# Shaping a nanobody against a DUF3617 family protein

The binder covers a surface of this Alphaproteobacteria protein made mostly of strands, with loops at its margins. Aromatic and proline side chains lie there among arginines and acidic residues.

Target sequence: MFGQLRPGTWGIRERGEDRARRVCLRSERDLVQLRHRGQSCRRIVIEDNASAATIQYSCGGSGYGRTSIRRESPDLVQLRTDGFDGGAPFSFEAEGRRVGDCR

Starting nanobody: QVQLVESGGGLVQAGGSLRLSCAASGYISNIKMMGWFRQAPGKEREGVAAMIFIGDETLYADSVKGRFTISRDKGKNTVYLQMDSLKPEDTATYYCAAVEGVPSSERYYQWGQGTQVTVSS

This is the structural model for those sequences.
Amino acid sequence: MFGQLRPGTWGIRERGEDRARRVCLRSERDLVQLRHRGQSCRRIVIEDNASAATIQYSCGGSGYGRTSIRRESPDLVQLRTDGFDGGAPFSFEAEGRRVGDCR
Amino acid sequence: QVQLVESGGGLVQAGGSLRLSCAASGYISNIKMMGWFRQAPGKEREGVAAMIFIGDETLYADSVKGRFTISRDKGKNTVYLQMDSLKPEDTATYYCAAVEGVPSSERYYQWGQGTQVTVSS
């Protein structure tokens, strides 16, 4: 799945929000670890095919997550991520759309 | 508002088992995930296990994998934490949490009052 996505800058918009956050997509962790950005976390691939991926990740004391991503096109994904961010839970859906090149 | 009631804590010897329950009541239609956290004295609160209601997916802290099992009673919005092979380091206050379906705010979650688990060596 991840190799089917165009590299570049992606806008990630959480459901219910008006604005998107921009992310330079360099590796799968940039879409997988939305609540644990920039952290080196262990990952376990539950599913990975041409149209979908499900990944669990662990950042130790900083938390844990499970992210499911469905590819609608090389430029468009729908994702859901659930888990713990430190001492707090998170659960949300988001849309990722490629908007340009990374600088 | 969602109310959460934990039960099942207690004192147990190392190697023993306990089963925690968390029942959700009130306005429960938007609950997307329920999970267990724990906090030992002098330590930060940490996530232990979660039940993601879509698909009944589970998530565990590394320190409890293989020993703890989270499960759900569908139709009651109740989750259980089966704790086996308990160790003294599992001693903590265990809190239940529920997350409602608001995508961008972690403030749309509720906590129970906690239940004490004490594992003696």

Numbering runs sequentially along each chain, without an antibody scheme, and CDR1 to CDR3 are the nanobody's variable loops. All structures and binding changes here are computed, not measured. Each trial makes its substitutions in the best design so far and is judged against that design.

## Trial 1

How do p.Ala50Ser and p.Ile52Val rate as changes to predicted binding? Very harmful, most likely, so the starting design stays. In CDR2, Ala50 rests against target Phe84 and Ile52 against target Asp82. The variant cannot be placed reliably on the target. A hydroxyl beside an aromatic ring or a shorter side chain at 52 could each spoil the fit.

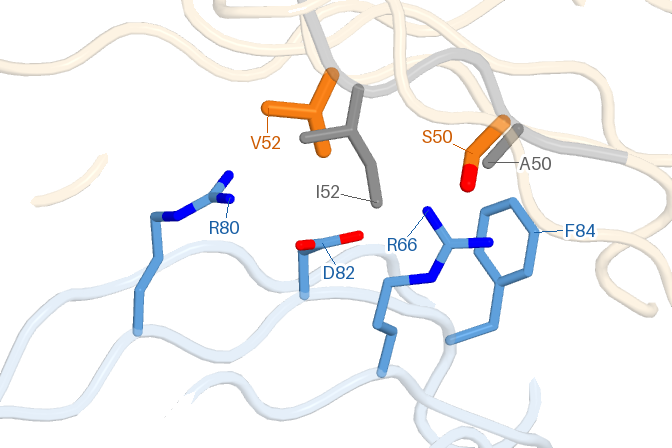
The p.Ala50Ser and p.Ile52Val sites near target Asp82 and Phe84, with old side chains gray, new ones orange and target residues blue. Dashes in these pictures mark polar contacts in a single prediction; the text goes by what most predictions agree on, which may be fewer bonds.

## Trial 2

Is predicted binding gained or reduced with p.Ile52Phe and p.Pro103Asn? Greatly reduced, and the pair is dropped. No dependable pose emerges. A rigid ring may crowd the space beside target Asp82, though replacing Pro103, which only grazes target Gly16, could also loosen CDR3.

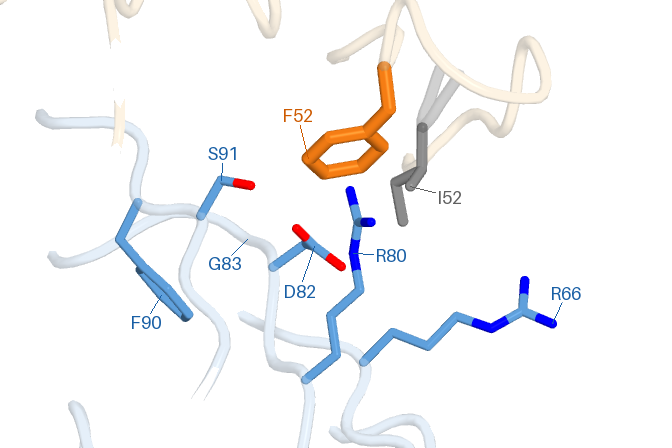
The p.Ile52Phe site with target Arg66, Arg80 and Asp82.

## Trial 3

Would p.Ile54Glu and p.Leu59Gln tighten or loosen the modelled grip? Loosen it sharply, so neither is kept. In CDR2, Ile54 lies against target Arg80, and Leu59 covers target Gln56, Tyr64 and Gly65. With both made polar, the binder's placement becomes uncertain. Glutamate could in principle pair with the arginine, but nonpolar cover may matter more here.

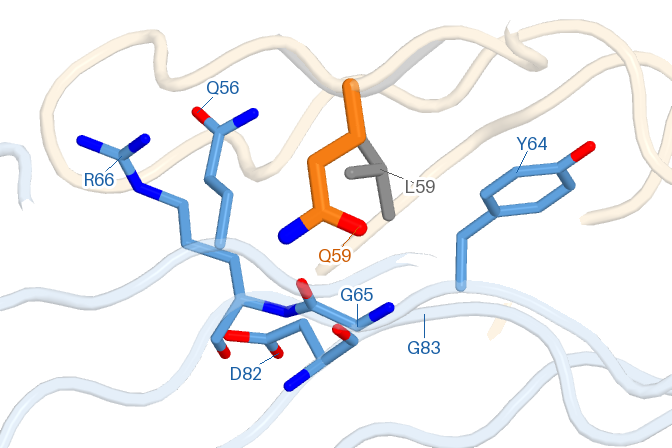
The p.Leu59Gln variant laid onto the earlier pose, near target Gln56, Tyr64 and Gly65.

## Trial 4

Is the variant with p.Lys32Arg and p.Met33Leu predicted to hold on as well as before? Yes, and even better: it becomes the best design so far. In CDR1, Lys32 merely brushes target Arg80 and Ser91. Arg32 settles against that serine and hydrogen-bonds to it, backbone included, despite the nearby positive charge of target Arg80. Leu33 trades methionine's packing against target Pro89 for lighter contacts around it. Arginine's broad hydrogen-bonding tip is a plausible source of the gain, though the substitutions are not tested apart.

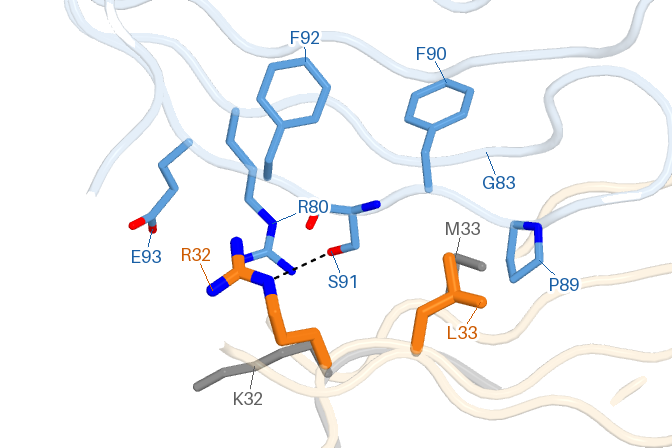
The p.Lys32Arg and p.Met33Leu sites with target Arg80, Pro89 and Ser91.

## Trial 5

What do p.Thr58Ile and p.Ser105Thr mean for predicted binding? Harm, most likely, and both are discarded. Binder position 58, in CDR2, skims target Gln56 either way. In CDR3, Ser105 sits against target Glu17, which Thr105 scarcely reaches. That weaker contact may contribute, even though framework Asp62 gains packing against target Tyr64.

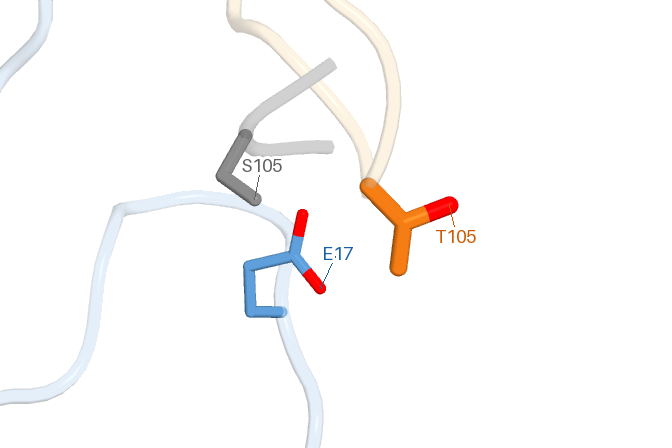
The p.Ser105Thr site beside target Glu17, with the old binder laid onto the new pose.

## Trial 6

Does predicted binding rise or fall with p.Ile54Tyr and p.Leu59Tyr? It falls steeply, and the pair is set aside. Ile54 against target Arg80 and Leu59 against target Gln56 and Gly65 give way to large rings, and no trustworthy pose remains. At least one site may lack room for tyrosine.

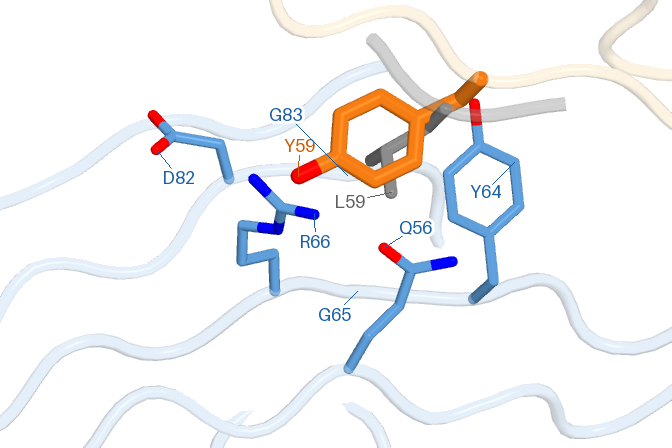
The p.Leu59Tyr site with target Gln56, Tyr64 and Gly65.

## Trial 7

Would p.Leu59Val and p.Ser104Asn make the modelled grip tighter or looser? Much looser, so neither carries forward. The shorter Val59 meets target Tyr64 in place of Gln56 and Gly65. In CDR3, Asn104, like the serine, makes only glancing contact around target Arg15 and Gly16. Elsewhere, binder Arg32 loses its packing and backbone hydrogen bond with target Ser91, and binder Ser105 leaves target Glu17. The cost may lie in this wider disturbance.

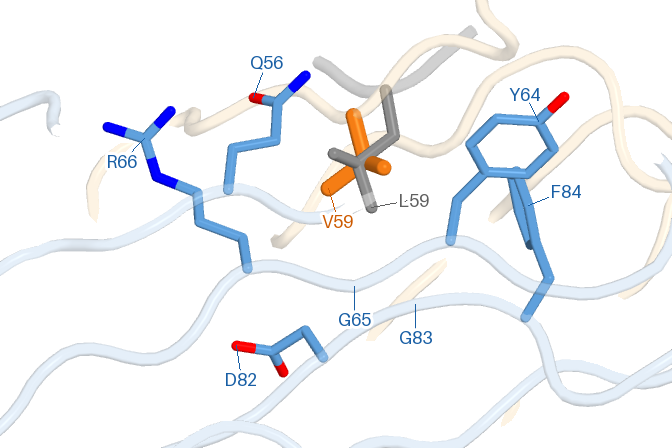
The p.Leu59Val site with target Gln56, Tyr64 and Gly65.

## Trial 8

With p.Arg32Lys and p.Leu33Ala, is the binder expected to hold on as well? No, far less well, so Arg32 and Leu33 stay. The variant gives up the arginine that bonds to target Ser91 and finds no reliable pose. The starting design has a defined pose with Lys32 and differs from this variant only at 33. Alanine therefore seems too small for the space near target Pro89.

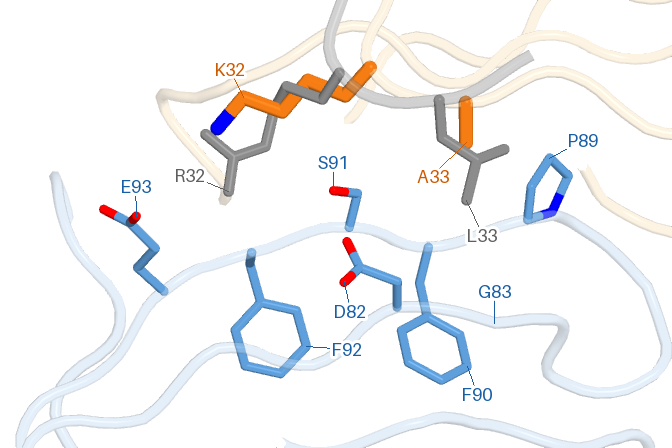
The p.Arg32Lys and p.Leu33Ala sites with target Pro89, Ser91 and Glu93.

## Trial 9

How do p.Val102Asp and p.Ser105Asn rate for predicted binding? Neutral, most likely, and the best design so far stands. Neither valine nor aspartate at CDR3 position 102 keeps steady contact with the target. Asn105 leans on target Gly16 instead of Glu17, while binder Asp62 picks up target Tyr64. The contact with target Glu17 thus appears dispensable.

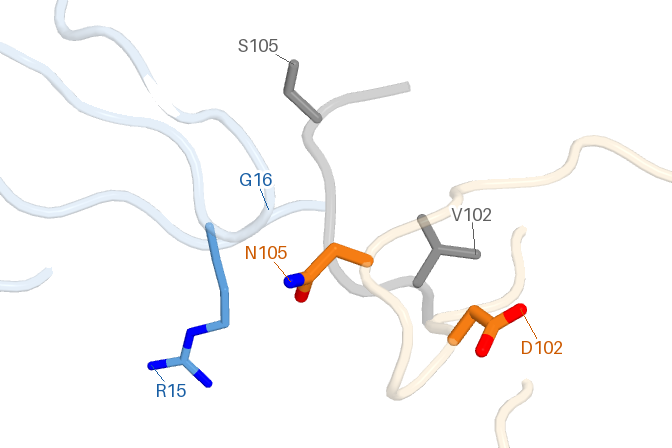
The p.Val102Asp and p.Ser105Asn sites with target Arg15 and Gly16, the old binder laid onto the new pose.

## Trial 10

Is computed binding gained or reduced with p.Arg32Thr and p.Ile52His? Reduced by a wide margin, and both are dropped. The model cannot seat the variant with confidence. Threonine probably lacks arginine's reach toward target Ser91, and histidine puts a polar ring where Ile52 fits against target Arg66 and Asp82. Either could be responsible.

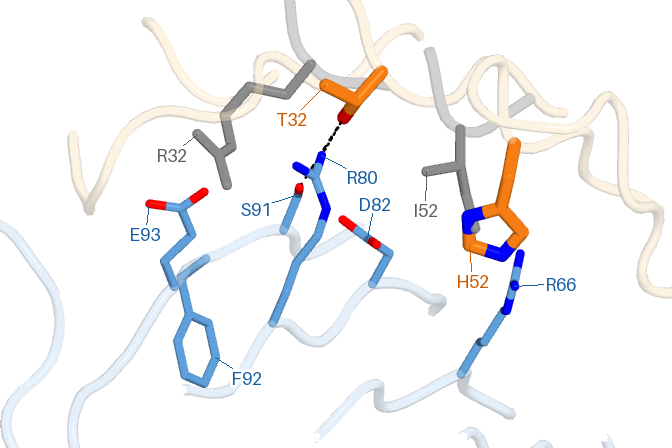
The p.Arg32Thr and p.Ile52His sites with target Arg66, Asp82 and Ser91.

## Trial 11

Would p.Glu57Phe and p.Ser105Gly tighten or loosen the predicted grip? Tighten it, and this variant becomes the best design so far. In CDR2, Glu57 forms a salt bridge with target Arg66. Phe57 gives that up but still lies against the arginine, a pairing that can be favorable for an aromatic ring. Gly105 leaves target Glu17 and lightly touches target Arg15 and Gly16.

Elsewhere, binder Arg32 gains a salt bridge with target Glu93, and its hydrogen bond to the backbone of target Ser91 passes to Arg107 of CDR3. Binder Arg107 also escapes the like charge of target Arg35, and binder Asp62 meets target Tyr64. Glycine's flexibility may allow this rearrangement, but neither substitution can be credited alone.

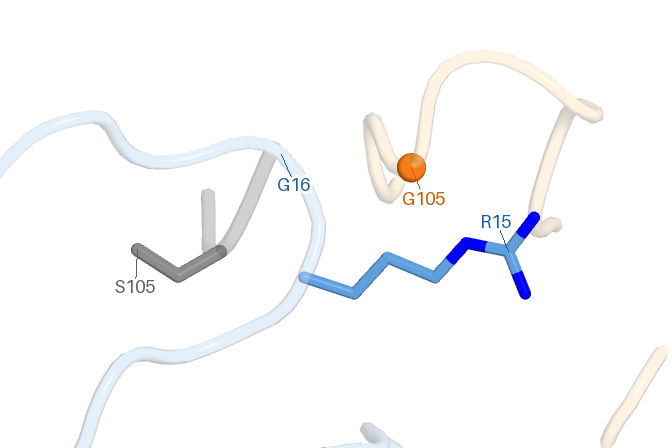
The p.Ser105Gly site with target Arg15 and Gly16, the old binder laid onto the new pose.

## Trial 12

Does the modelled hold remain as good with p.Ile52Gln and p.Glu106Gly? No, it weakens, and the pair is not kept. Gln52 hydrogen-bonds to target Asp82 and shifts from target Arg66 toward Arg80. CDR3 position 106 has no steady contact before or after. Binder Leu33 and the Ile54 backbone gain contacts, but binder Arg32, Ile54 and Leu59 lose packing against target Ser91, Arg80 and Gln56, respectively. The new polar bonds seem not to repay the lost fit.

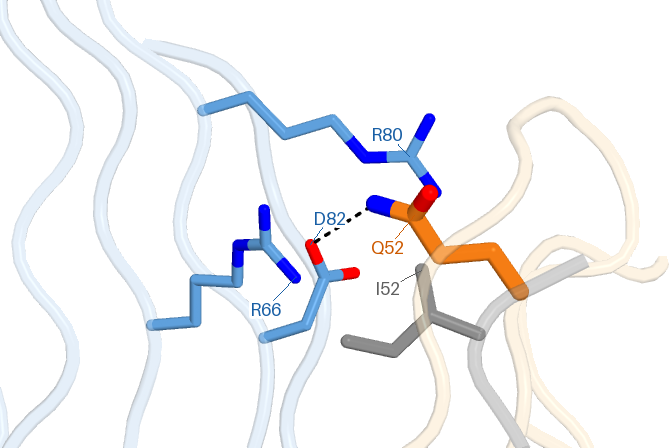
The p.Ile52Gln site with target Arg66, Arg80 and Asp82.

## Trial 13

How should p.Glu106Gly and p.Tyr109Val be rated for expected binding? Probably neutral, so the design stays as it is. In CDR3, Val109 meets target Pro89 as tyrosine does, suggesting that a ring is optional there. Gly106 just grazes target Gly16, while binder Arg107 swaps its salt bridge from target Glu93 to Glu14. Since Gly106 is tolerated here, Gln52 looks the likelier cause of the previous loss.

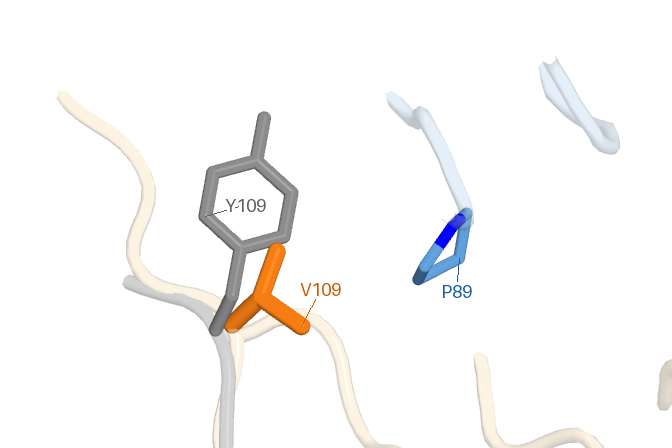
The p.Tyr109Val site beside target Pro89.

## Trial 14

Is predicted binding gained or reduced with p.Thr58Ser and p.Gly105Gln? Reduced, and neither is retained. Binder position 58 still only skims target Gln56. Gln105 brushes target Gly16, Glu17 and Asp18, and binder Arg107 loses its salt bridge with target Glu93. A longer side chain may unsettle CDR3, although both losing trials at 105 also replace binder Thr58.

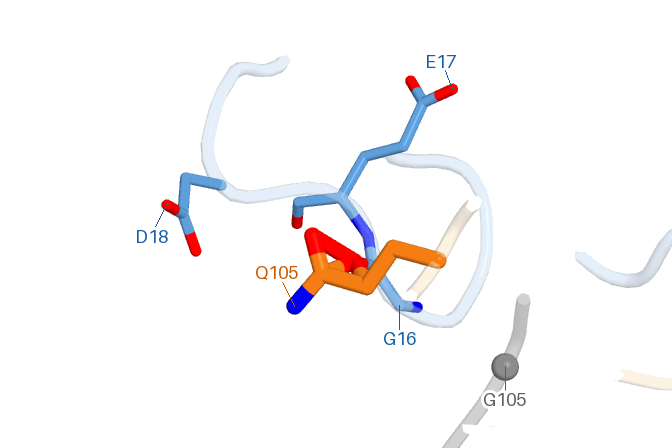
The p.Gly105Gln site with target Gly16, Glu17 and Asp18, the old binder laid onto the new pose.

## Trial 15

Would p.Ile54Leu and p.Leu59Ile tighten or loosen the computed grip? Neither, likely, and the best design so far remains. Leu54 keeps the contact with target Arg80, Ile59 moves from target Gln56 and Gly65 to Tyr64, and framework Trp111 gains target Ala88. Both substitutions preserve size and nonpolar character, which may be why they are tolerated. Val59 makes the same move, so that shift alone does not explain the loss in trial 7.

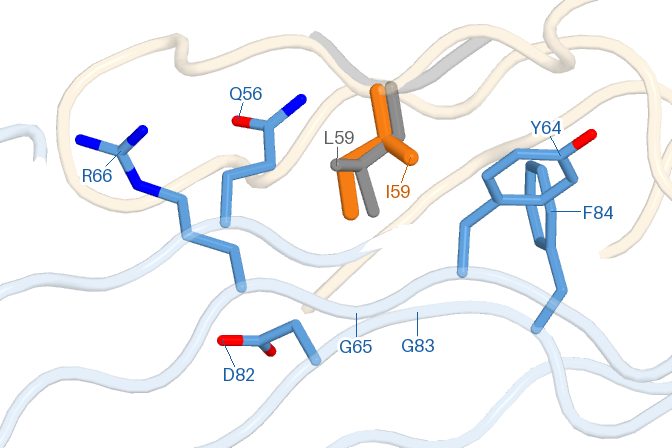
The p.Leu59Ile site with target Gln56, Tyr64 and Gly65.

## Trial 16

Is the variant carrying p.Arg32Glu and p.Ile54Ser predicted to hold on as well as before? No, much less well, and it is discarded. Glu32 turns repulsion from target Arg80 into a salt bridge and still hydrogen-bonds to target Ser91. However, it loses packing against that serine, and binder positions 32 and 107 both lose their salt bridges with target Glu93. Ser54 no longer makes steady contact with the target. Matching one charge apparently cannot offset these losses.

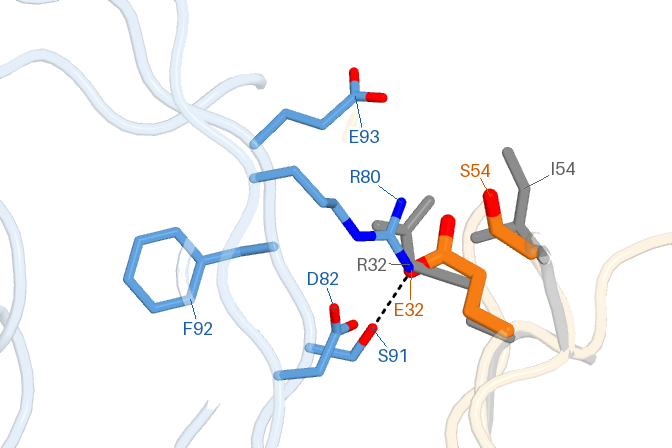
The p.Arg32Glu and p.Ile54Ser sites with target Arg80, Ser91 and Glu93.

## Trial 17

How do p.Ser104Thr and p.Arg107Gln rate as modifications to predicted binding? Harmful, most likely, so both are left out. Thr104 grazes target Gly16 as serine does. Gln107 keeps the hydrogen bond to the backbone of target Ser91 and rests against target Phe92, but without a charge it cannot form the salt bridge with target Glu93. That loss may explain the decline, despite binder Arg32 regaining its own bond to that backbone.

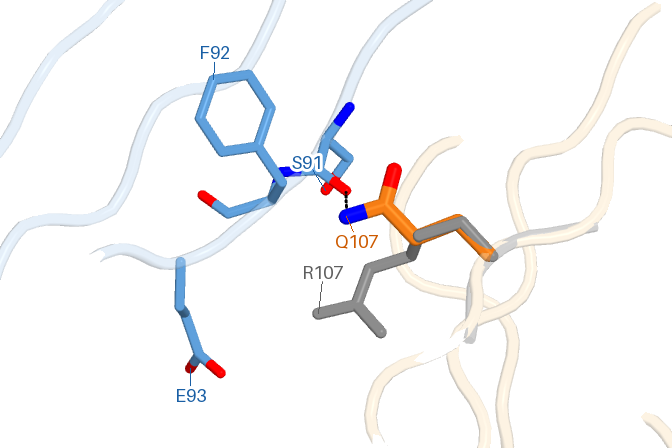
The p.Arg107Gln site with target Ser91, Phe92 and Glu93.

## What the predictions favor

The best design overall comes from trial 11 and carries p.Lys32Arg, p.Met33Leu, p.Glu57Phe and p.Ser105Gly. Its predicted binding is far better than that of the start, and its modelled interface is moderately confident.

Final nanobody: QVQLVESGGGLVQAGGSLRLSCAASGYISNIRLMGWFRQAPGKEREGVAAMIFIGDFTLYADSVKGRFTISRDKGKNTVYLQMDSLKPEDTATYYCAAVEGVPSGERYYQWGQGTQVTVSS

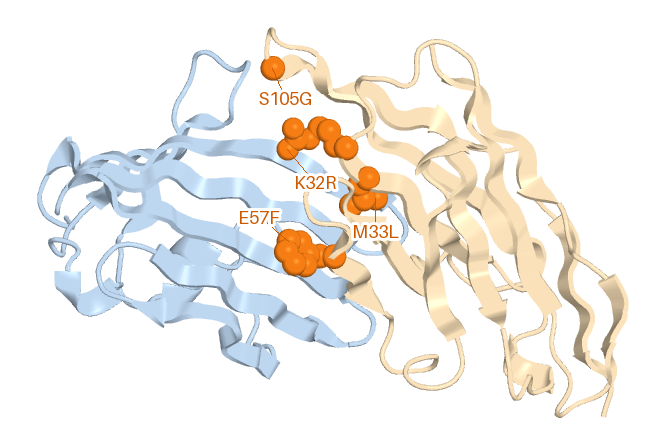
The final complex, with the target pale blue, the binder pale orange and side chains that differ from the start as orange spheres.

The predictions favor nonpolar cover over target Phe84 and Pro89, supplied by binder Phe37, Ala50, Val99, Tyr109 and Trp111. Framework Arg45 bonds to the backbone of target Gly87, and framework Asp62 to target Arg42, Ser58 and Tyr64, though no trial replaces either.

Along target Gln56, Gly65, Arg66, Arg80 and Asp82, the preference is for medium-sized aliphatic side chains on the binder: isoleucine at 52, and leucine or isoleucine at 54 and 59. Phenylalanine at 57 suits target Arg66. Near target Ser91 and Glu93, arginines at binder positions 32 and 107 are favored, with a side chain as substantial as leucine at 33 and flexible glycine at 105.

Because substitutions come in pairs, individual preferences remain inferences. The predictions argue against smaller, polar or aromatic replacements at binder positions 52, 54 and 59, against alanine at 33, and against giving up either arginine. An acid placed opposite a target arginine brings no assured gain on this surface.